Mutating a minibinder against a Hyphomicrobiales nitrate reductase

The starting design is a 63-residue minibinder whose two helices and connecting loop lie against strands and a loop of its target, a nitrate reductase from Hyphomicrobiales. The target sequence may be a single domain of that protein.

Target: MALFGFGTRRPAADQGAREAIVAWVRHHGGLADPVVVKASEIVCADPVCPGTETVILILAPGRPTRAVKVARPMPEVTEADVIAALAGEGAPSEP

Starting design: PSREEEIESLEDNEKNLEEGKDIVEEKLRRGDSEDPDTDRRILRFIEKQLDIIRKQIKELKAQ

Modelled complex:
């Protein structure tokens, strides 16, 4: 459905950004293929920063799960942002 | 972005987080987690985010 899909779909932009982030995480984290990397947008609930953030989950069997955040929506995340987030070593999402 | 685009984006994020949740739950169930307390903490984080996303989807669909 061209009309239904035109202008209302952002799969290429969202997929491209998500794929770039995942690739950067795998590269700079030295991650092997069996490790699952998920990049997702979340909403910052803090009234000081009401906006969209990116959470990166690094999921490996036999290893602790890592969750790292970048304070930007996925299309705005840069390679430098990923490197900095990984250097924080999964700045934990503590309850 | 249109309402439909926002809903689609949220549903993509919901699915991606659900897949992550399923993997963490499986790690815990099979004993493959080296640090189960960290994995449980991350599960709670994922569940909180899913609750927020599902509420946003519901609100957008109600408009």
């Amino acid at each position: 459905m061209a009309l239904f899909g035109f202008g209302t779909r952002r799969p290429a932009a969202d997929q491209g950004a998500r794929e770039a982030i995942v690739a950067w995480v795998r590269h700079h984290g030295g991650l092997a293929d069996p490790v699952v990397v998920k990049a997702s947008e979340i909403v910052c609930a803090d009234p000081v920063c009401p906006g969209t953030e990116t959470v990166i989950l690094i999921l490996a069997p036999g290893r602790p799960t890592r969750a790292v955040k970048v304070a930007r929506p996925m299309p705005e995340v840069t390679e430098a942002d990923v490197i900095a987030a990984l250097a924080g070593e999964g700045a934990p999402s503590e309850p | 972005p249109s309402r439909e685009e926002e809903i689609e984006s949220l549903e993509d994020n919901e699915k991606n987080l659900e897949e992550g949740k399923d993997i963490v739950e499986e790690k815990l169930r099979r004993g493959d987690s080296e640090d189960p307390d960290t994995d449980r903490r991350i599960l709670r984080f994922i569940e909180k985010q899913l609750d927020i996303i599902r509420k946003q989807i519901k609100e957008l669909k109600a408009q």

From binder helix 1, N13 hydrogen-bonds to the backbone of target E41, E19 forms a salt bridge with target K38, and K27 hydrogen-bonds to the target loop at A60, R63 and T65. Helix 2 rests F45 against target I42 and V55, and I46 against target L57. All structures and effects on binding here are computed rather than measured, with each verdict reflecting how a structure-predicting model rates the interface.

1. What happens when helix 1 receives both S9M and V24N? Result: The design scores above the start and becomes the current lead. Where serine only grazes target D14 and E41, the longer, nonpolar methionine lies against target R9 and P11, and binder E8 also gains contact with that proline. N24 sits more closely against target L59 and T65 than valine does, adding a hydrogen bond to the threonine. Either mutation, or both, could supply the gain.

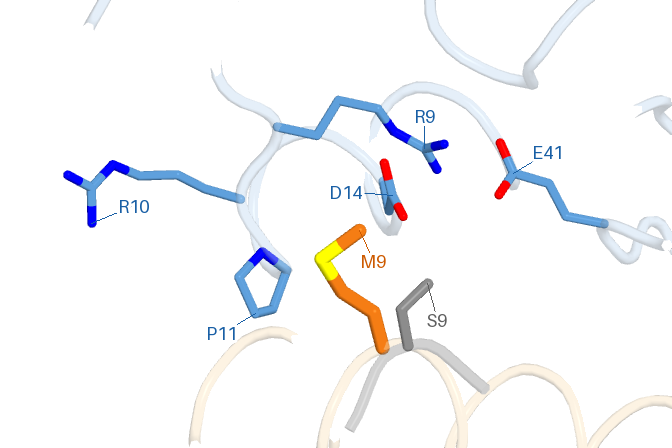
S9M is shown with the old side chain in gray, the new one in orange, and target R9, R10, P11, D14 and E41 in blue. Dashes in these pictures mark polar contacts in a single prediction; the discussion ignores those that don't recur across predictions.

2. How does the current lead respond to N13D and K27Y, both in helix 1? Result: This design is far inferior by the score and is dropped. D13 forms a salt bridge with target R18 but brings its negative charge close to target E41. Y27 leans on target L59, A60 and P61, giving up the lysine's hydrogen bonds to the target loop. Charge repulsion and lost hydrogen bonds are both plausible costs, which this pair cannot separate.

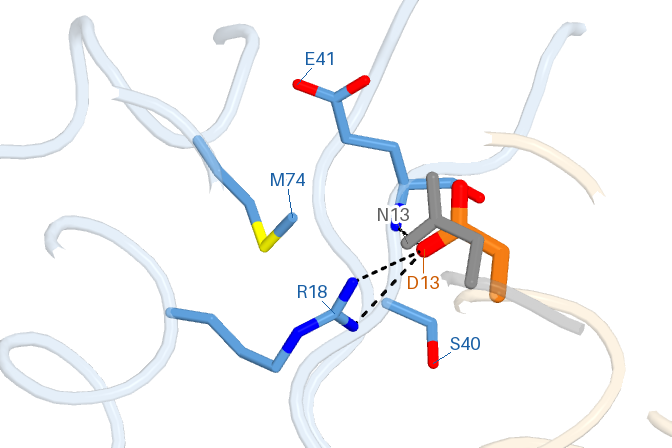
N13D is shown with target R18, S40, E41 and M74.

3. What does L10K, in helix 1, do? Result: It scores below the current lead, so leucine stays. Neither side chain has a consistent contact with the target. Elsewhere, binder E5 loses target P11 while binder I42 gains target R66. Leucine may help support the binder's own fold, but the contacts offer no clear explanation.

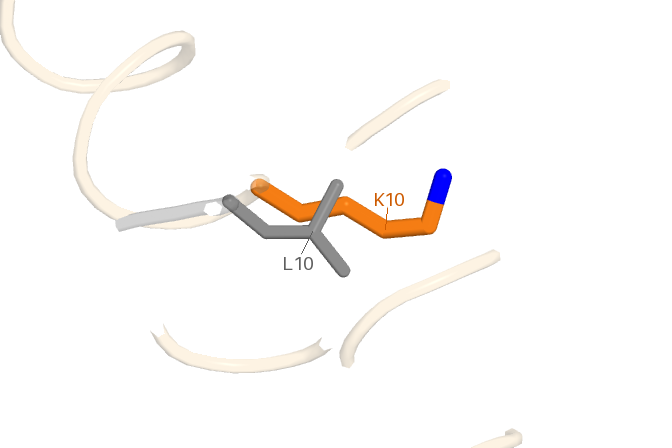
L10K is shown, with no target residue near enough to draw.

4. How does E34G, in the binder's loop, fare? Result: The design is superior by the score and takes over as the current lead. Glutamate and glycine alike only brush target G62, R63 and P64, so contacts do not account for the gain. Glycine allows backbone angles that other residues disfavor, which may help the loop settle beside the target.

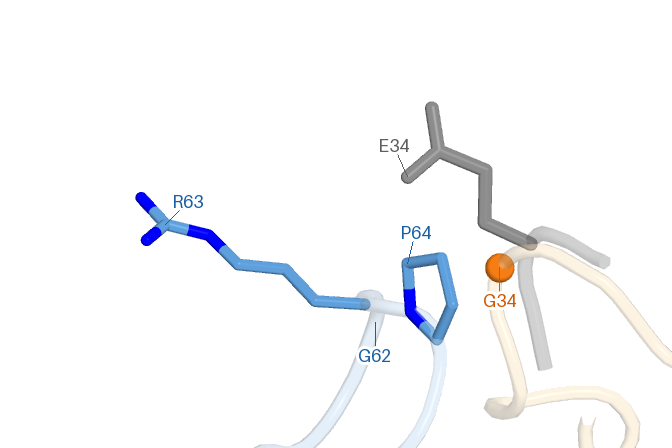
E34G is shown beside target G62, R63 and P64.

5. What follows from shortening a helix 2 side chain with I42V? Result: The design scores about level with the current lead, which is retained. Binder I42 rests on target T65, whereas valine only skims target L57, T65 and A67. A close fit at this position seems to contribute little.

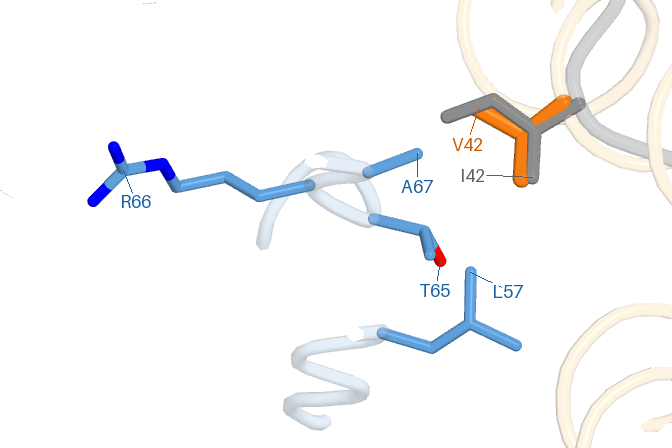
Binder I42V is shown with target L57, T65, R66 and A67.

6. What is the effect of pairing F45M with I52L in helix 2? Result: By the score, the pair is inferior, and neither mutation is kept. The ring of F45 covers target I42 and V55, while methionine makes only glancing contact with target V55, L57 and A67. Binder position 52 hardly reaches target V43 in either form. Binder Q49 gains a hydrogen bond to that valine's backbone, but binder E8 and M9 lose target P11. Removing a broad ring from a hydrophobic patch is a likely cost, although F45M is not tested alone.

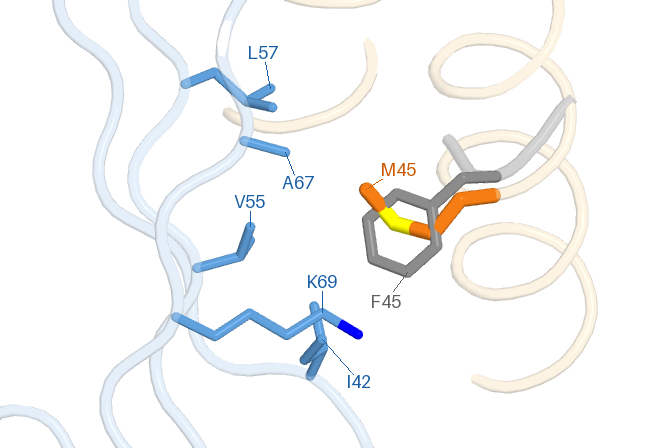
F45M is shown with target I42, V55, L57, A67 and K69.

7. How does N24L, which replaces an amide with a hydrocarbon in helix 1, compare? Result: The score is essentially unchanged, and N24 remains. Leucine keeps the contact with target L59 but cannot hydrogen-bond to target T65. The bond from binder N13 to target R18 also disappears, as does the close fit of binder K27 against target A60. These interactions appear dispensable here, unless leucine's nonpolar contact compensates.

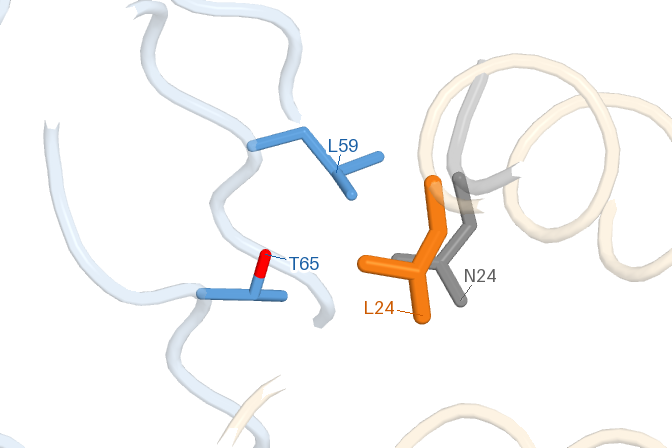
N24L is shown next to target L59 and T65.

8. Where does S33Q, in the binder's loop, leave the design? Result: It falls below the current lead in score and is set aside. Serine lightly contacts target G62, R63 and P64, and glutamine retains only a faint contact with that glycine. A small residue may suit this turn better, though such light contacts are thin evidence.

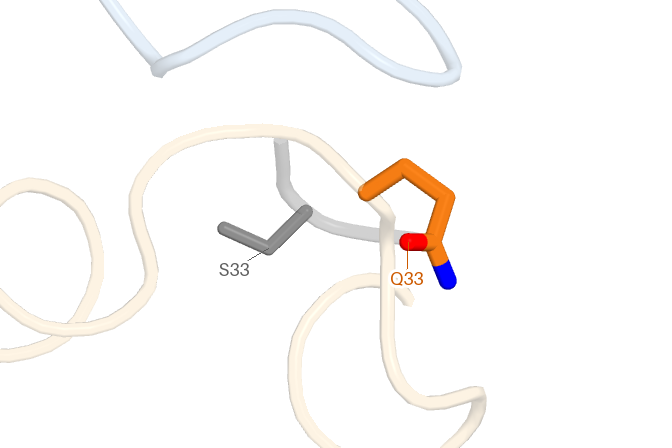
S33Q is shown with the old binder laid onto the new pose and no target residue close enough to draw.

9. What does a branched side chain do in helix 1, as in M9I? Result: The design is on a par with the current lead, so methionine stays. In that lead, M9 touches target R10, P11 and D14. Isoleucine holds on to target P11 and D14, suggesting that either nonpolar residue covers this spot adequately.

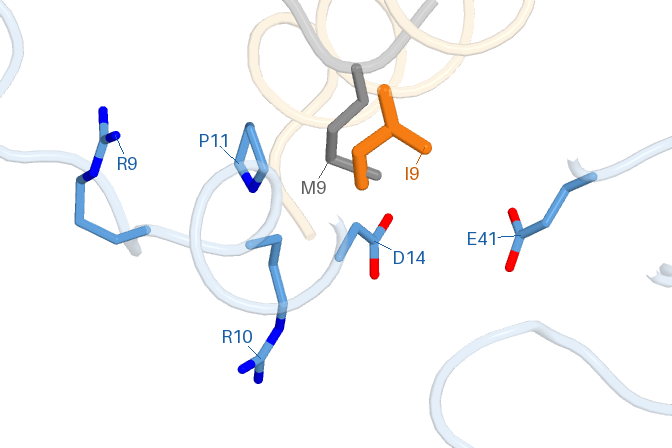
M9I is shown with target R9, R10, P11, D14 and E41.

10. What happens when G20T adds a side chain to helix 1? Result: The design scores far below the current lead, and glycine is kept. G20 sits just within reach of target K38, L57 and L59, and threonine presses against both leucines. Binder D12 gains a salt bridge with target R18 and binder Q49 a hydrogen bond to target V43, yet binder M9 loses its fit against target P11, and binder K27 against target A60. Glycine probably lets the helix lie close to the strands, so added bulk shifts the wider interface despite creating new contacts.

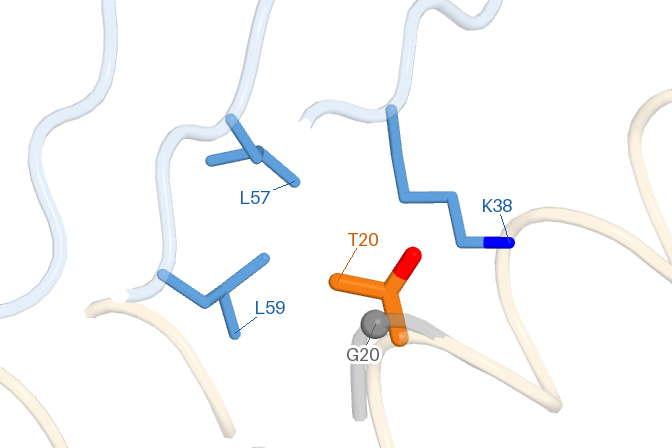
G20T is shown facing target K38, L57 and L59.

11. How does M9I in helix 1 fare alongside D32L in the loop? Result: The two together make no clear difference and are not adopted. I9 again meets target P11 and D14. L32 loses the aspartate's contact with target P61 and its side-chain hydrogen bond to target G62, but the backbone-to-backbone bond with that glycine survives. Since M9I alone is neutral, the aspartate side chain also looks replaceable.

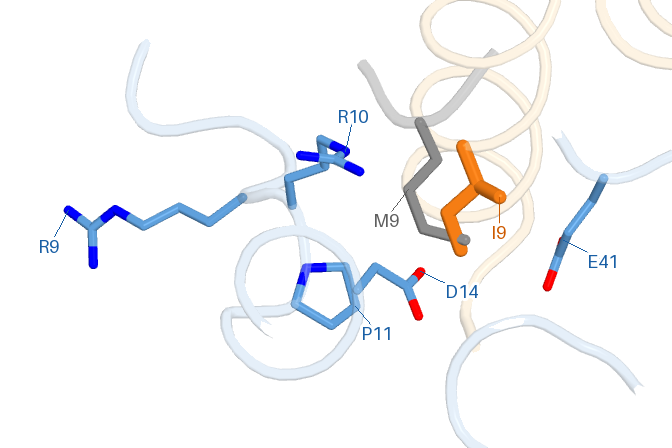
M9I, from the paired design, is shown with target R9, R10, P11, D14 and E41.

12. What comes of putting a positive charge in helix 2 with I42K? Result: The design roughly ties with the current lead, which stands. Lysine extends the isoleucine's contact with target T65 to target R66, A67 and P95. Its hydrocarbon stem can presumably stand in for isoleucine, but the longer reach brings no predicted benefit to binding.

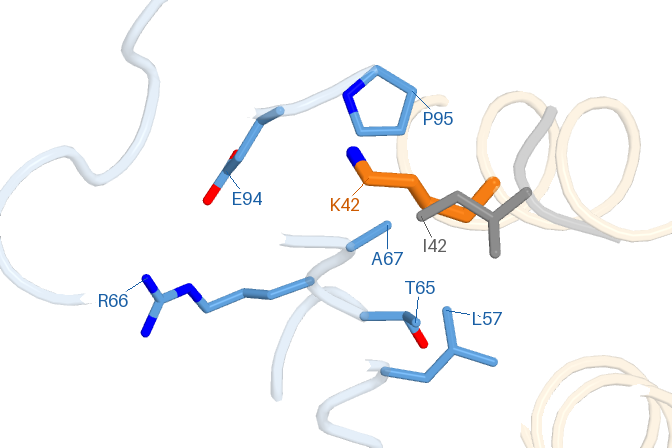
Binder I42K is shown with target L57, T65, R66, A67, E94 and P95.

13. How does the loop mutation D32M compare? Result: It scores about the same and is not carried forward. Methionine gives up the contact with target P61 and the side-chain bond to target G62. The main-chain hydrogen bond to that glycine persists, and it may be what matters at this position.

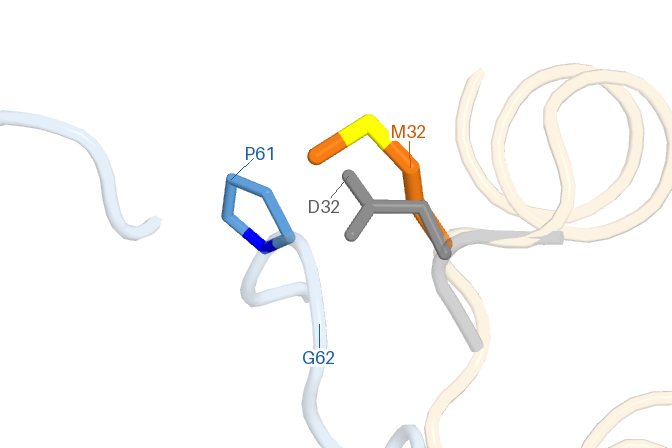
D32M is shown beside target P61 and G62.

14. What about I42R in helix 2? Result: The score hardly moves, and the current lead keeps isoleucine. Arginine preserves the contact with target T65, hydrogen-bonds to its backbone and reaches target A67. The new bond may only repay the cost of ordering a flexible side chain and taking it away from water.

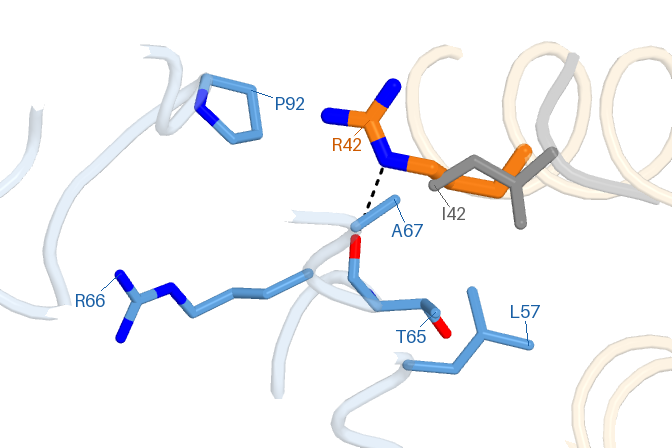
Binder I42R is shown with target L57, T65, R66, A67 and P92.

15. What does P1W do at the binder's N-terminus? Result: The design is inferior by the score, so proline stays. P1 only grazes target G7, T8 and R9, while tryptophan settles against that arginine. Binder N13 loses its hydrogen bond to target R18, but the same loss is harmless in design 7. The contacts therefore leave this drop unexplained.

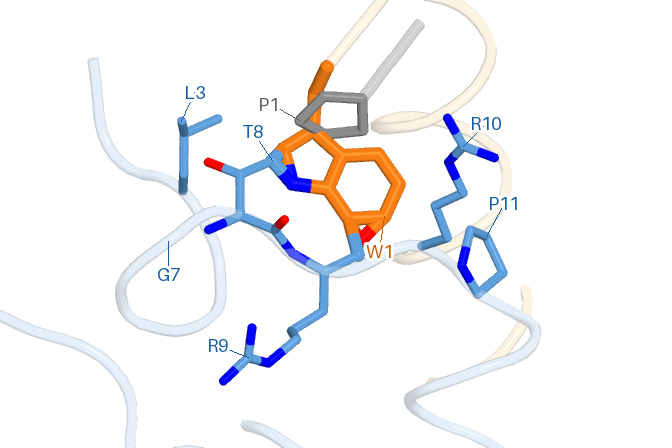
P1W is shown with target L3, G7, T8, R9, R10 and P11.

16. How does the binder's loop respond to D32V? Result: This design is about even with the current lead and does not replace it. Valine keeps the contact with target P61 and the backbone bond with target G62, losing only the aspartate's side-chain bond. That bond again appears to add little.

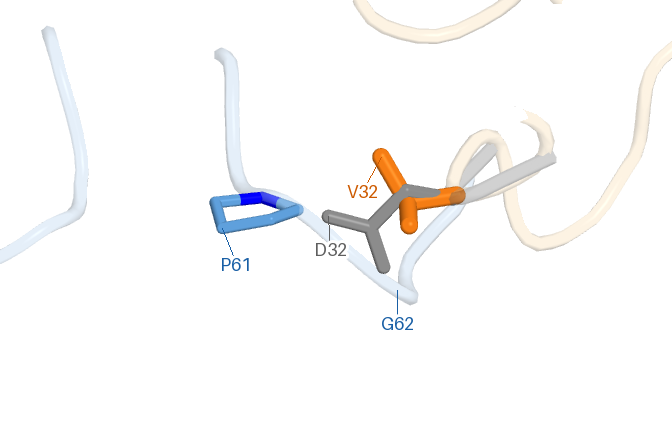
D32V is shown next to target P61 and G62.

17. What does the loop mutation D32L do by itself? Result: It leaves the score much as it is, and D32 is retained. Here leucine maintains both the contact with target P61 and the backbone bond with target G62. Design 11 lacks the proline contact and fares similarly, so that contact seems optional too.

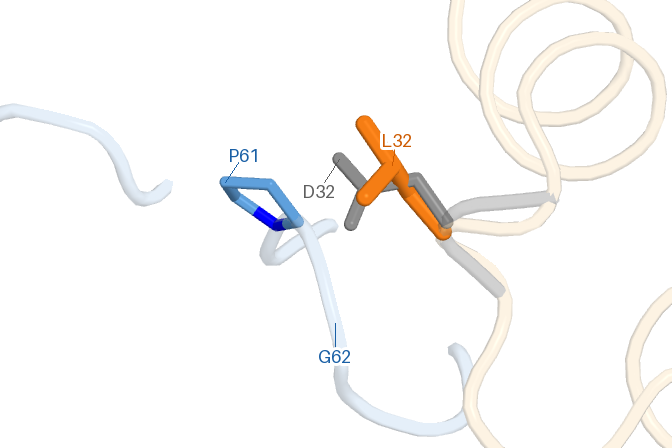
D32L is shown with target P61 and G62.

18. What follows when N16Q lengthens an amide side chain in helix 1? Result: The design scores above the current lead and succeeds it. Asparagine lies against target R18 and K38, whereas glutamine lies against target R18 and A39. Nearby, binder N13 gains a backbone hydrogen bond to target S40. The extra methylene plausibly seats this part of the helix better along the strand while keeping it polar.

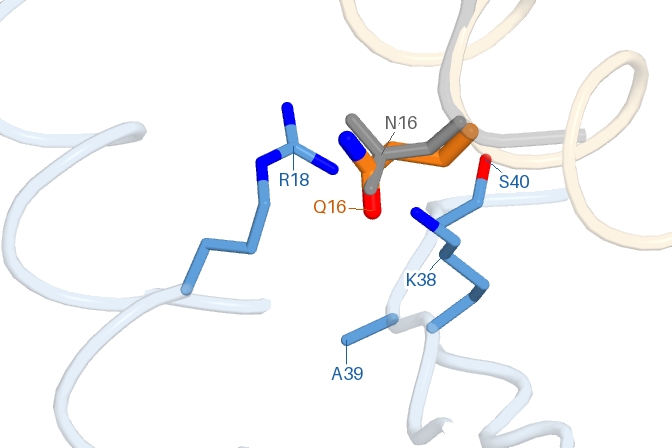
N16Q is shown with target R18, K38, A39 and S40.

19. How do D32Q in the loop and I42T in helix 2 fare together? Result: They score about level with the current lead, which stays in place. Q32 keeps only the backbone bond with target G62. T42 touches target T65 but gives up target R66 and A67, and binder N24 loses target L59. The outcome fits the tolerance that both mutated positions show separately.

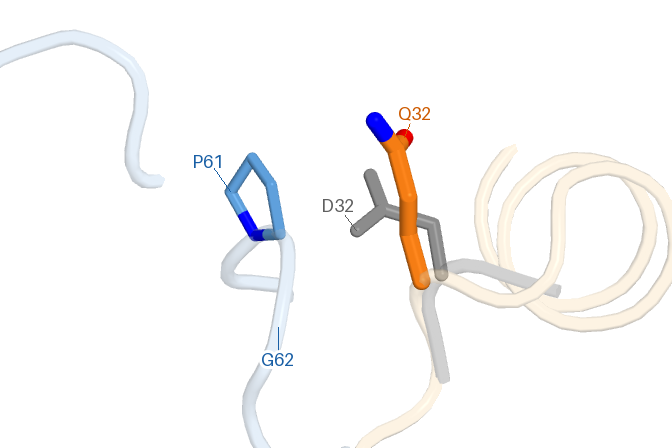
D32Q is shown beside target P61 and G62.

The best design overall is design 18, which carries S9M, N16Q, V24N and E34G. It scores far above the start, and its interface is predicted with confidence.

Final design: PSREEEIEMLEDNEKQLEEGKDINEEKLRRGDSGDPDTDRRILRFIEKQLDIIRKQIKELKAQ

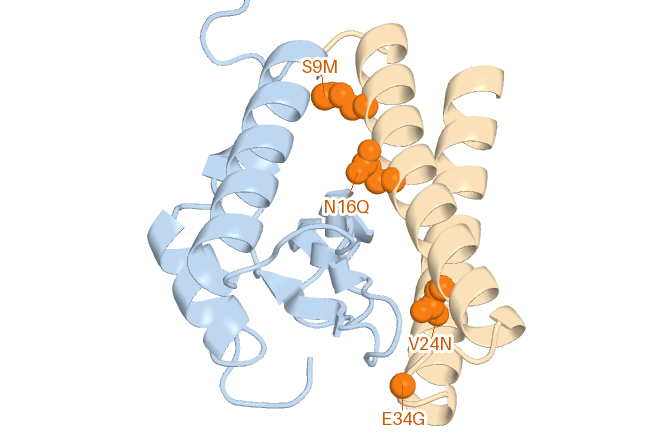
The final complex is shown with the target in pale blue, the binder in pale orange, and side chains that differ from the start as orange spheres.

Along binder helix 1, the predictions favor methionine or isoleucine at position 9, beside target P11, glutamine at 16, beside target R18 and A39, and glycine at 20, over target L57 and L59. Binder position 24 accepts asparagine or leucine. Neutral N13 near target E41, hydrogen-bonding K27 at the target loop and aromatic F45 over target I42 and V55 all look worth keeping, although the evidence for each comes from paired mutations. Binder E19, I23 and I46 contribute a salt bridge and hydrophobic contacts in both the starting and final models, but are untested.

In the binder's loop, the predictions favor serine at 33 and glycine at 34. Binder position 32 keeps its backbone bond to target G62 with every side chain tried, and binder position 42 is similarly permissive. The changes to avoid are added bulk at binder position 20, the pairs N13D with K27Y and F45M with I52L, and the single mutations L10K, S33Q and P1W. Extra contacts alone do not reliably improve predicted binding to this target, which appears to favor side chains that let the helices and loop sit close against it.